A glutamate on an exposed strand, with a histidine, a tryptophan and a second glutamate nearby, marks the site on this cupin from Actinomycetota. The binder is an antibody Fv, numbered sequentially along each chain. All structures and binding outcomes here are computed, not measured.

Target: MAGVEARSFDTPDETRTPDKTKIDVVRMGTTSAARFAFEPGWKWSECIKPVAGTESCQSRHVGVAESGRMHIVHEDGTEQEIGPGQAYVIEPGHDAWVVGDEGFVGFEFESRAAEEYAKDGHVREALERRRNLAWIPA

Starting binder: VH: EVQLQESGAELVRPGTSVKMSCKAAGYTFTNYAIGWVKQRPGHGLEWIGDIYPGHDYINYNEKFKGKATLTADTSSSTAYMQLSSLTSEDSALYYCARIEYIGGRRFAYWGQGTLVTVSA VL: DIVMTQSPASLSASVGETVTITCRASENVKNKLTWYQQKQGKSPQLLVYNAANLAEGVPSRFSGSGSGTQFSLKINSLQPEDFGSYYCQHDFGKQRTFGTGTKLEIK

Predicted structure:
Amino acid sequence: MAGVEARSFDTPDETRTPDKTKIDVVRMGTTSAARFAFEPGWKWSECIKPVAGTESCQSRHVGVAESGRMHIVHEDGTEQEIGPGQAYVIEPGHDAWVVGDEGFVGFEFESRAAEEYAKDGHVREALERRRNLAWIPA
Amino acid sequence: EVQLQESGAELVRPGTSVKMSCKAAGYTFTNYAIGWVKQRPGHGLEWIGDIYPGHDYINYNEKFKGKATLTADTSSSTAYMQLSSLTSEDSALYYCARIEYIGGRRFAYWGQGTLVTVSA
Amino acid sequence: DIVMTQSPASLSASVGETVTITCRASENVKNKLTWYQQKQGKSPQLLVYNAANLAEGVPSRFSGSGSGTQFSLKINSLQPEDFGSYYCQHDFGKQRTFGTGTKLEIK
Repeated sequence: MAGVEARSFDTPDETRTPDKTKIDVVRMGTTSAARFAFEPGWKWSECIKPVAGTESCQSRHVGVAESGRMHIVHEDGTEQEIGPGQAYVIEPGHDAWVVGDEGFVGFEFESRAAEEYAKDGHVREALERRRNLAWIPA
Repeated sequence: EVQLQESGAELVRPGTSVKMSCKAAGYTFTNYAIGWVKQRPGHGLEWIGDIYPGHDYINYNEKFKGKATLTADTSSSTAYMQLSSLTSEDSALYYCARIEYIGGRRFAYWGQGTLVTVSA
Repeated sequence: DIVMTQSPASLSASVGETVTITCRASENVKNKLTWYQQKQGKSPQLLVYNAANLAEGVPSRFSGSGSGTQFSLKINSLQPEDFGSYYCQHDFGKQRTFGTGTKLEIK
């Protein structure tokens, strides 16, 4: 095992494409990192909720924004926007959307969102079967 | 330059409705939310609600649910507020304001206000 | 609901004086506190956000401080253009409540 591992998101181990979403995942031993790219018009409750099967995003996010702007609304009523150069923590229980006509790019580390957002079977059938299937981590 | 131009004063009867406008200029309308604020003499400022044009998001003060209706027309860069079932309590100056969120939520730019007078 | 109480309700002061206006929240609002100035016949103007961040273009004689339930706006060396009304506002949780206001008048 090398004492240093470095990976490029241009050669990811996995790419997942939920609606208006591209997630590039790199694995470095037991650690993973993901590049999230969201198109204009992206909103979690429209694009990810059908696949995730929860009323709001239940993933905790820790990351940094590279480009674009994202508006976050948390169930506790807090609202915040994140933009380029900001580090962020988003606690479970939120909705979010890309602001304006520029896409959002962020990088997240040790986040389960990549797995939750990228579940295979991203059509409405997968959402409708959520009640009867156990969640399976990637 | 960011500008918010509100519609003119309204003199209206109790029990009717009024719809006022807030036309935005100098920025991309769908990049920022618009908040509405009521000011009545002796009652200070009251937040009515926010709308995020183009993102299907409206957040109302519970006190104003059923009283105020917020809409926006992205093609004309105009936000609207309708007040229904007007009473004398609705006589006030109504502001729209552009909301900044990056670095903390605040009303950074304000319109000049729309005066609504409800008179029998 | 979180109640925002400003003190004093009105204040008379002379040009060159230093004044402090306070805002008390009935519950902890963390640093989610904003100050606005409203001159007679004009729209409100942003002064301070997040309790202590001075808005762009606001003179350095204004400063905000506090957290939780107790907040202050300090105006050093009052100028003629500083007279008017001052409002705090919290935006903690689902509420966006303004304080009761402070009218600053020339003595």

In the starting design, which is the first baseline, the target's Glu79 hydrogen-bonds to heavy-chain Tyr57 and Tyr101 and forms a salt bridge with light-chain Arg96. Heavy-chain Tyr52 and His55 lie against the target's Trp97 and Val99.

## Heavy-chain Thr30

Carrying arginine in place of heavy-chain Thr30, the binder is predicted to hold the target about as well as the baseline does. Threonine grazes the target's Val99 and Gly100, whereas arginine forms a salt bridge with its Asp101. Water may compete with so peripheral an ion pair. Thr30 stays.

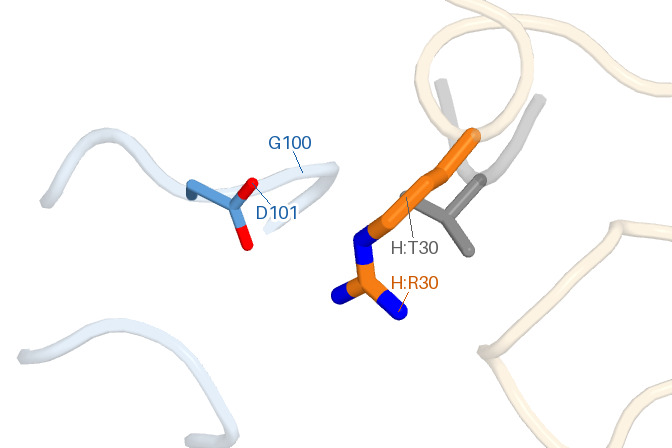
Arginine (orange) in place of heavy-chain Thr30 (gray), with the target's Gly100 and Asp101 (blue). In every panel, a dashed line is a polar contact in that particular model; some don't hold up in repeat predictions, and the text doesn't count them.

## Heavy-chain His55 and Ile102

With phenylalanine in place of heavy-chain His55 and leucine in place of Ile102, modelled binding drops sharply. In the baseline, His55 rests on the target's Trp97 and Val99 and makes a backbone hydrogen bond to its Lys43, while Ile102 meets the target's Glu81 and Ile82. The mutant cannot be placed reliably, and neither replacement can be singled out. Both are discarded.

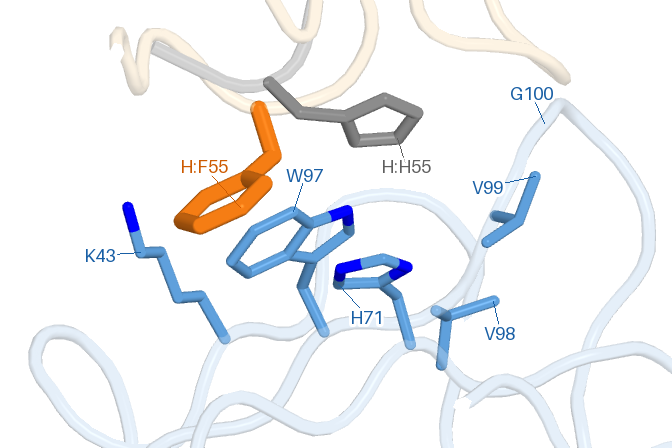
Phenylalanine in place of heavy-chain His55, overlaid on the baseline pose near the target's Lys43, Trp97 and Val99.

## Heavy-chain Tyr52

Histidine in place of heavy-chain Tyr52 greatly reduces predicted engagement. Tyrosine spans the target's His71, Glu81, Trp97 and Val99 and hydrogen-bonds to Glu81. A smaller ring probably covers less of this patch, though the mutant's position is too uncertain to tell. Tyr52 stays.

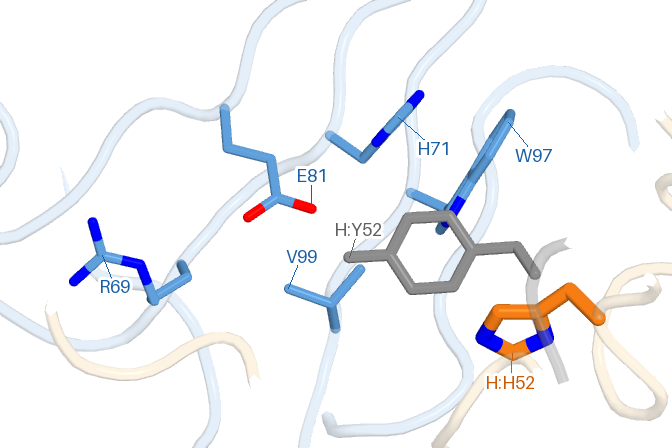
Histidine in place of heavy-chain Tyr52, with the target's His71, Glu81, Trp97 and Val99.

## Heavy-chain Gly103 and light-chain Phe92

With asparagine in place of heavy-chain Gly103 and tyrosine in place of light-chain Phe92, computed affinity increases. Asn103 hydrogen-bonds to the target's Gln86, where glycine had no steady contact; neither ring at light-chain 92 has one. Heavy-chain Asn31 and His55 and light-chain Arg96 also gain hydrogen bonds, while some packing on the target's Glu81 and Val99 is lost. Credit belongs to the pair, and this mutant becomes the baseline.

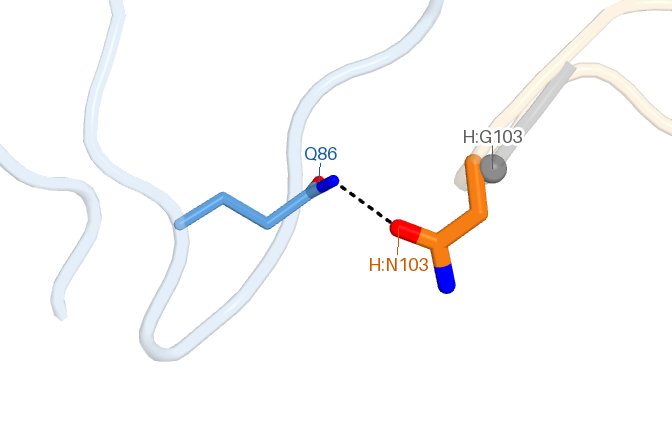
Asparagine in place of heavy-chain Gly103, with the target's Gln86.

## Heavy-chain Ile102

The mutant with serine in place of heavy-chain Ile102 is expected to bind less strongly than the baseline. Serine gives up isoleucine's packing on the target's Glu81 and Ile82, only brushing Glu81. Hydrogen bonds from heavy-chain Asn31, Tyr52 and Tyr57 also disappear, suggesting an effect beyond this loop. Serine is set aside.

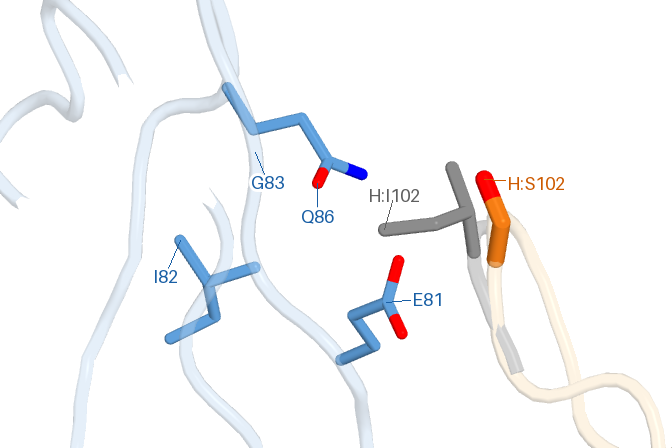
Serine in place of heavy-chain Ile102, with the target's Glu81 and Ile82.

## Heavy-chain Tyr57

Carrying histidine in place of heavy-chain Tyr57, the binder forms a stronger predicted interaction. Either ring lies against the target's Val73, Glu79 and Trp97 and hydrogen-bonds to Glu79. Heavy-chain Tyr32 gains a bond to the target's Arg69, while Tyr101 loses its bond to Glu79. These contacts hardly explain the gain, but the compact ring may fit better beside the carboxylate. His57 joins the baseline.

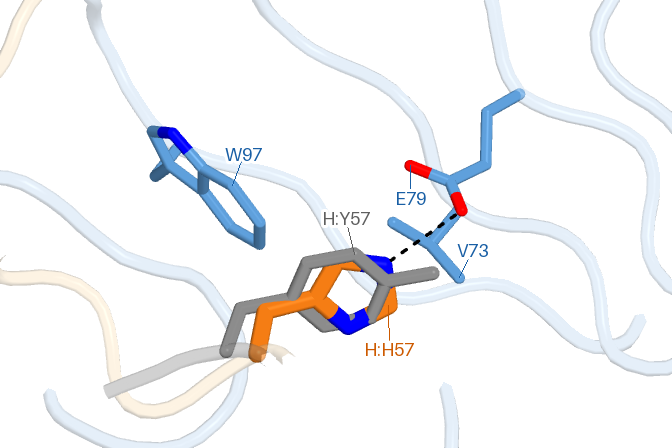
Histidine in place of heavy-chain Tyr57, with the target's Val73, Glu79 and Trp97.

## Heavy-chain Tyr101

With proline in place of heavy-chain Tyr101, modelled binding falls steeply. Tyrosine covers the target's His71, Glu79, Gln80 and Glu81; proline reaches only Glu81. New contacts with Glu79 appear elsewhere, but hydrogen bonds to the target's Arg69, Glu81 and Gln86 go. Losing the aromatic ring and constraining the backbone probably both hurt. Tyr101 stays.

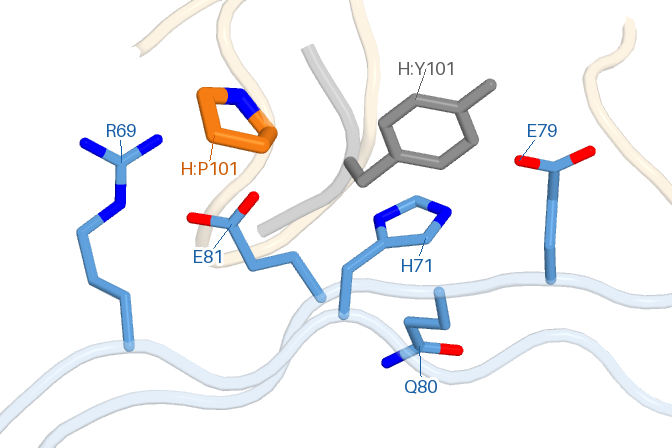
Proline in place of heavy-chain Tyr101, with the target's His71, Glu79, Gln80 and Glu81.

## Heavy-chain Tyr101 again

Histidine in place of heavy-chain Tyr101 leaves predicted engagement comparable to the baseline. It keeps tyrosine's packing partners and adds a main-chain hydrogen bond with the target's Glu81. Heavy-chain Arg105 gains a salt bridge to the target's Glu79, while contacts with its Arg69 are lost. Either flat ring appears to serve, and tyrosine is retained.

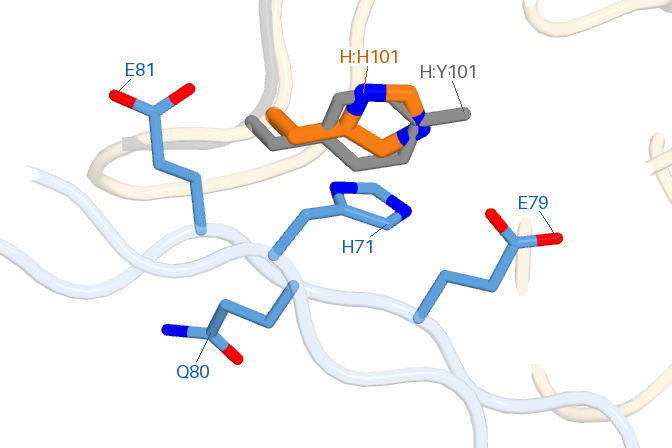
Histidine in place of heavy-chain Tyr101, with the target's His71, Glu79, Gln80 and Glu81.

## Heavy-chain Ile102 again

With asparagine in place of heavy-chain Ile102, computed affinity increases. Like serine, asparagine trades isoleucine's packing for a light touch on the target's Glu81, so lost packing alone cannot explain serine's result. Here, however, heavy-chain Tyr101 regains its hydrogen bond to the target's Glu79 and pairs backbones with Glu81. Asparagine may favor a loop shape that seats Tyr101 well, outweighing lost contacts with the target's Arg69 and the bond from heavy-chain Tyr52 to Glu81. Asn102 enters the baseline.

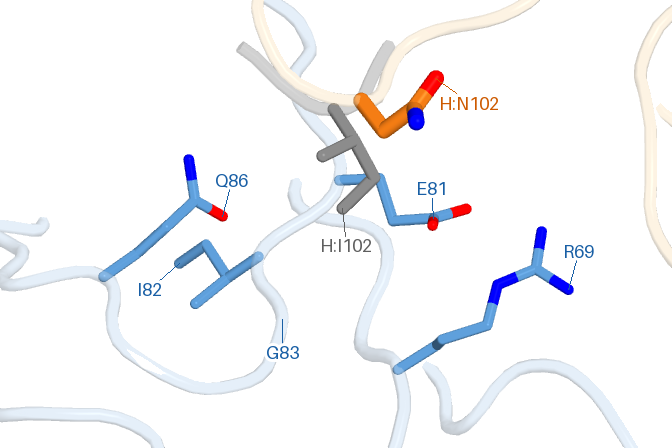
Asparagine in place of heavy-chain Ile102, with the target's Arg69, Glu81 and Ile82.

## Heavy-chain Tyr52 and His55

The mutant with valine in place of both heavy-chain Tyr52 and His55 is expected to bind far less strongly. Both valines still touch the target's Trp97, but Val52 misses its His71, and Val55 merely packs on its Lys43 without the backbone hydrogen bond. Heavy-chain Asn31 and Tyr101 lose hydrogen bonds too. Short, branched side chains seem poor substitutes for this pair of rings, and both are discarded.

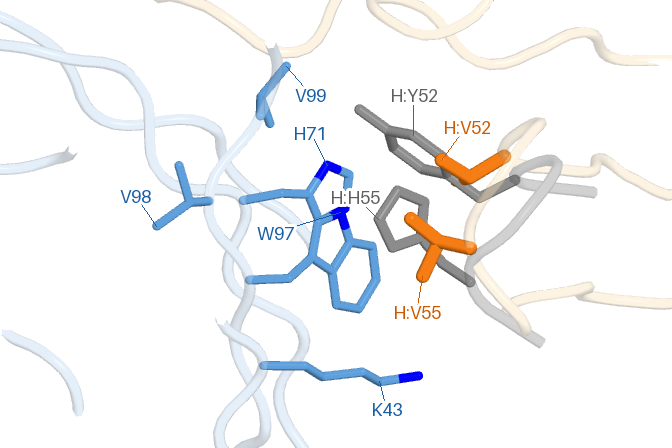
Valines in place of heavy-chain Tyr52 and His55, with the target's Lys43, His71 and Trp97.

## Heavy-chain His57

Carrying tyrosine in place of heavy-chain His57, the binder forms a much weaker predicted interaction. The ring's own contacts are unchanged, but heavy-chain Asn59 loses its hydrogen bond to the target's Glu79, which gains a salt bridge with light-chain Arg96. The larger ring may disturb the arrangement around the carboxylate. His57 stays.

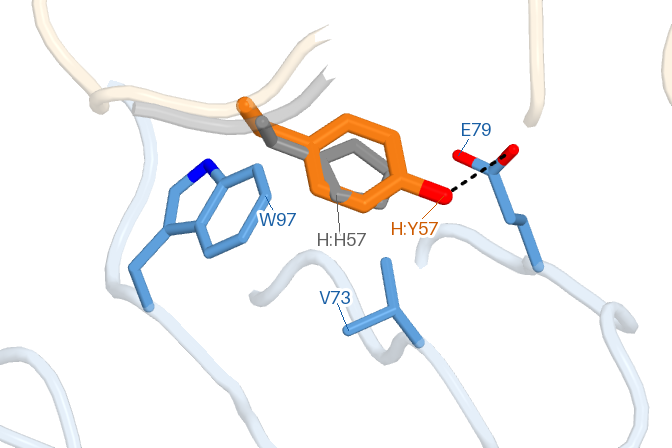
Tyrosine in place of heavy-chain His57, with the target's Val73, Glu79 and Trp97.

## Heavy-chain Tyr52 and light-chain Gly93

With histidine in place of heavy-chain Tyr52 and alanine in place of light-chain Gly93, modelled binding drops. His52 keeps the packing on the target's His71 and Trp97 and bonds to its Glu79, but heavy-chain His57 stops packing on that glutamate. Ala93, like glycine, only skims the target's Asp76 and Gly77. The earlier single mutant casts suspicion on His52, although the baseline has since changed. Neither replacement is kept.

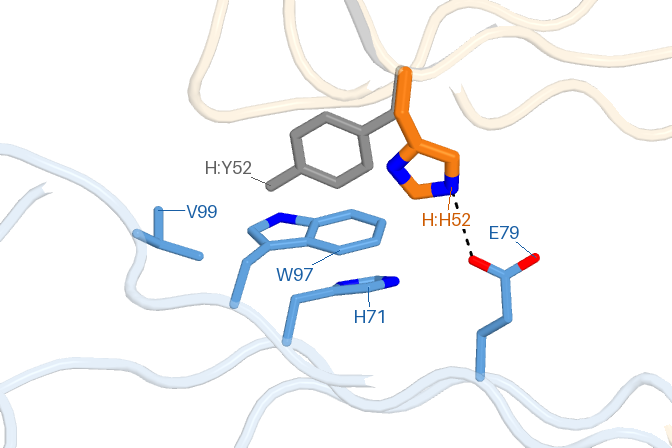
Histidine in place of heavy-chain Tyr52, with the target's His71, Glu79 and Trp97.

## Heavy-chain His57 and Asn102

Tyrosine in place of heavy-chain His57, together with threonine in place of Asn102, greatly reduces predicted engagement. Tyr57 keeps its packing but lacks the hydrogen bond to the target's Glu79. Thr102 bonds to the target's Glu81, while heavy-chain Tyr101 loses its backbone pairing there. Salt bridges to Glu79 from heavy-chain Arg105 and light-chain Arg96 do not compensate. Tyr57 alone already brings a large loss. The baseline stands.

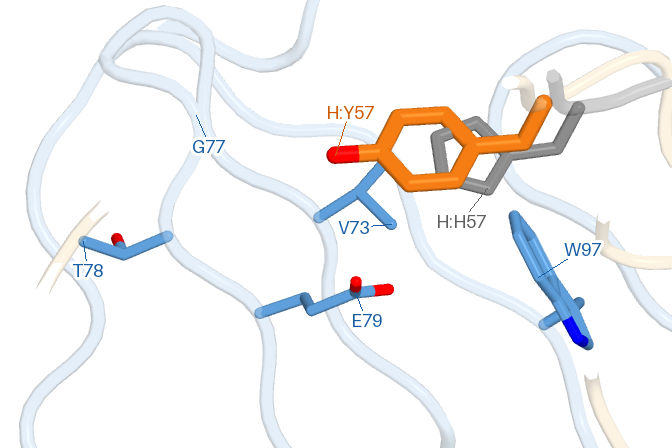
Tyrosine in place of heavy-chain His57, with the target's Val73, Glu79 and Trp97.

## Heavy-chain Asn102

With only threonine in place of heavy-chain Asn102, computed affinity decreases. Both side chains just brush the target's Glu81, but heavy-chain Tyr101 again loses its backbone bond to that residue. This supports the inference that position 102 acts through loop shape. Asn102 stays.

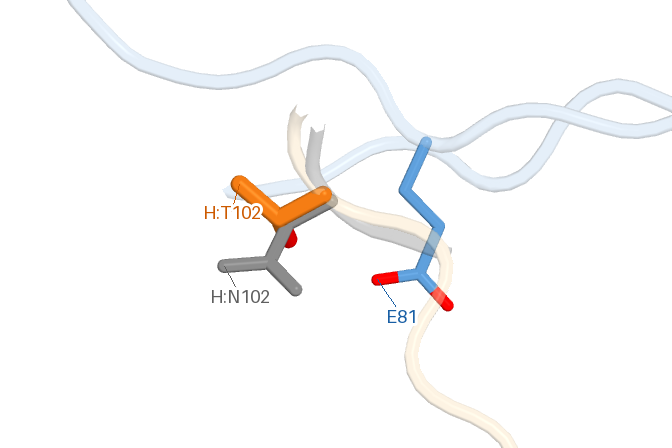
Threonine in place of heavy-chain Asn102, with the target's Glu81.

## What the target wants

The best design carries heavy-chain His57, Asn102 and Asn103 and light-chain Tyr92. It is predicted to bind far better than the start, with a confidently modelled interface.

Final binder: VH: EVQLQESGAELVRPGTSVKMSCKAAGYTFTNYAIGWVKQRPGHGLEWIGDIYPGHDHINYNEKFKGKATLTADTSSSTAYMQLSSLTSEDSALYYCARIEYNNGRRFAYWGQGTLVTVSA VL: DIVMTQSPASLSASVGETVTITCRASENVKNKLTWYQQKQGKSPQLLVYNAANLAEGVPSRFSGSGSGTQFSLKINSLQPEDFGSYYCQHDYGKQRTFGTGTKLEIK

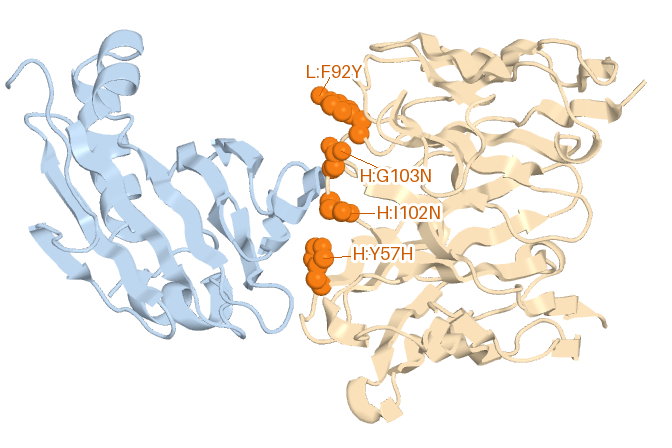
The final complex, with the target pale blue, the binder pale orange and side chains that differ from the start as orange spheres.

The predictions favor surrounding the target's Glu79 with hydrogen-bond donors: heavy-chain His57, Asn59 and Tyr101. They favor rings against its His71 and Trp97, with tyrosine at heavy-chain 52, histidine at 55 and 57, and tyrosine or histidine at 101. Asparagine does best at 102, apparently by helping Tyr101 pair with the backbone of the target's Glu81. Asn103 and light-chain Tyr92 are supported only together. At the edges, heavy-chain Asn31 and light-chain Lys94 and Arg96 bond to the target's backbone.

The predictions argue against shrinking heavy-chain Tyr52, restoring tyrosine at 57, and placing proline at 101 or serine or threonine at 102. New salt bridges are a poor guide, since no mutant that gains one is predicted to beat its baseline.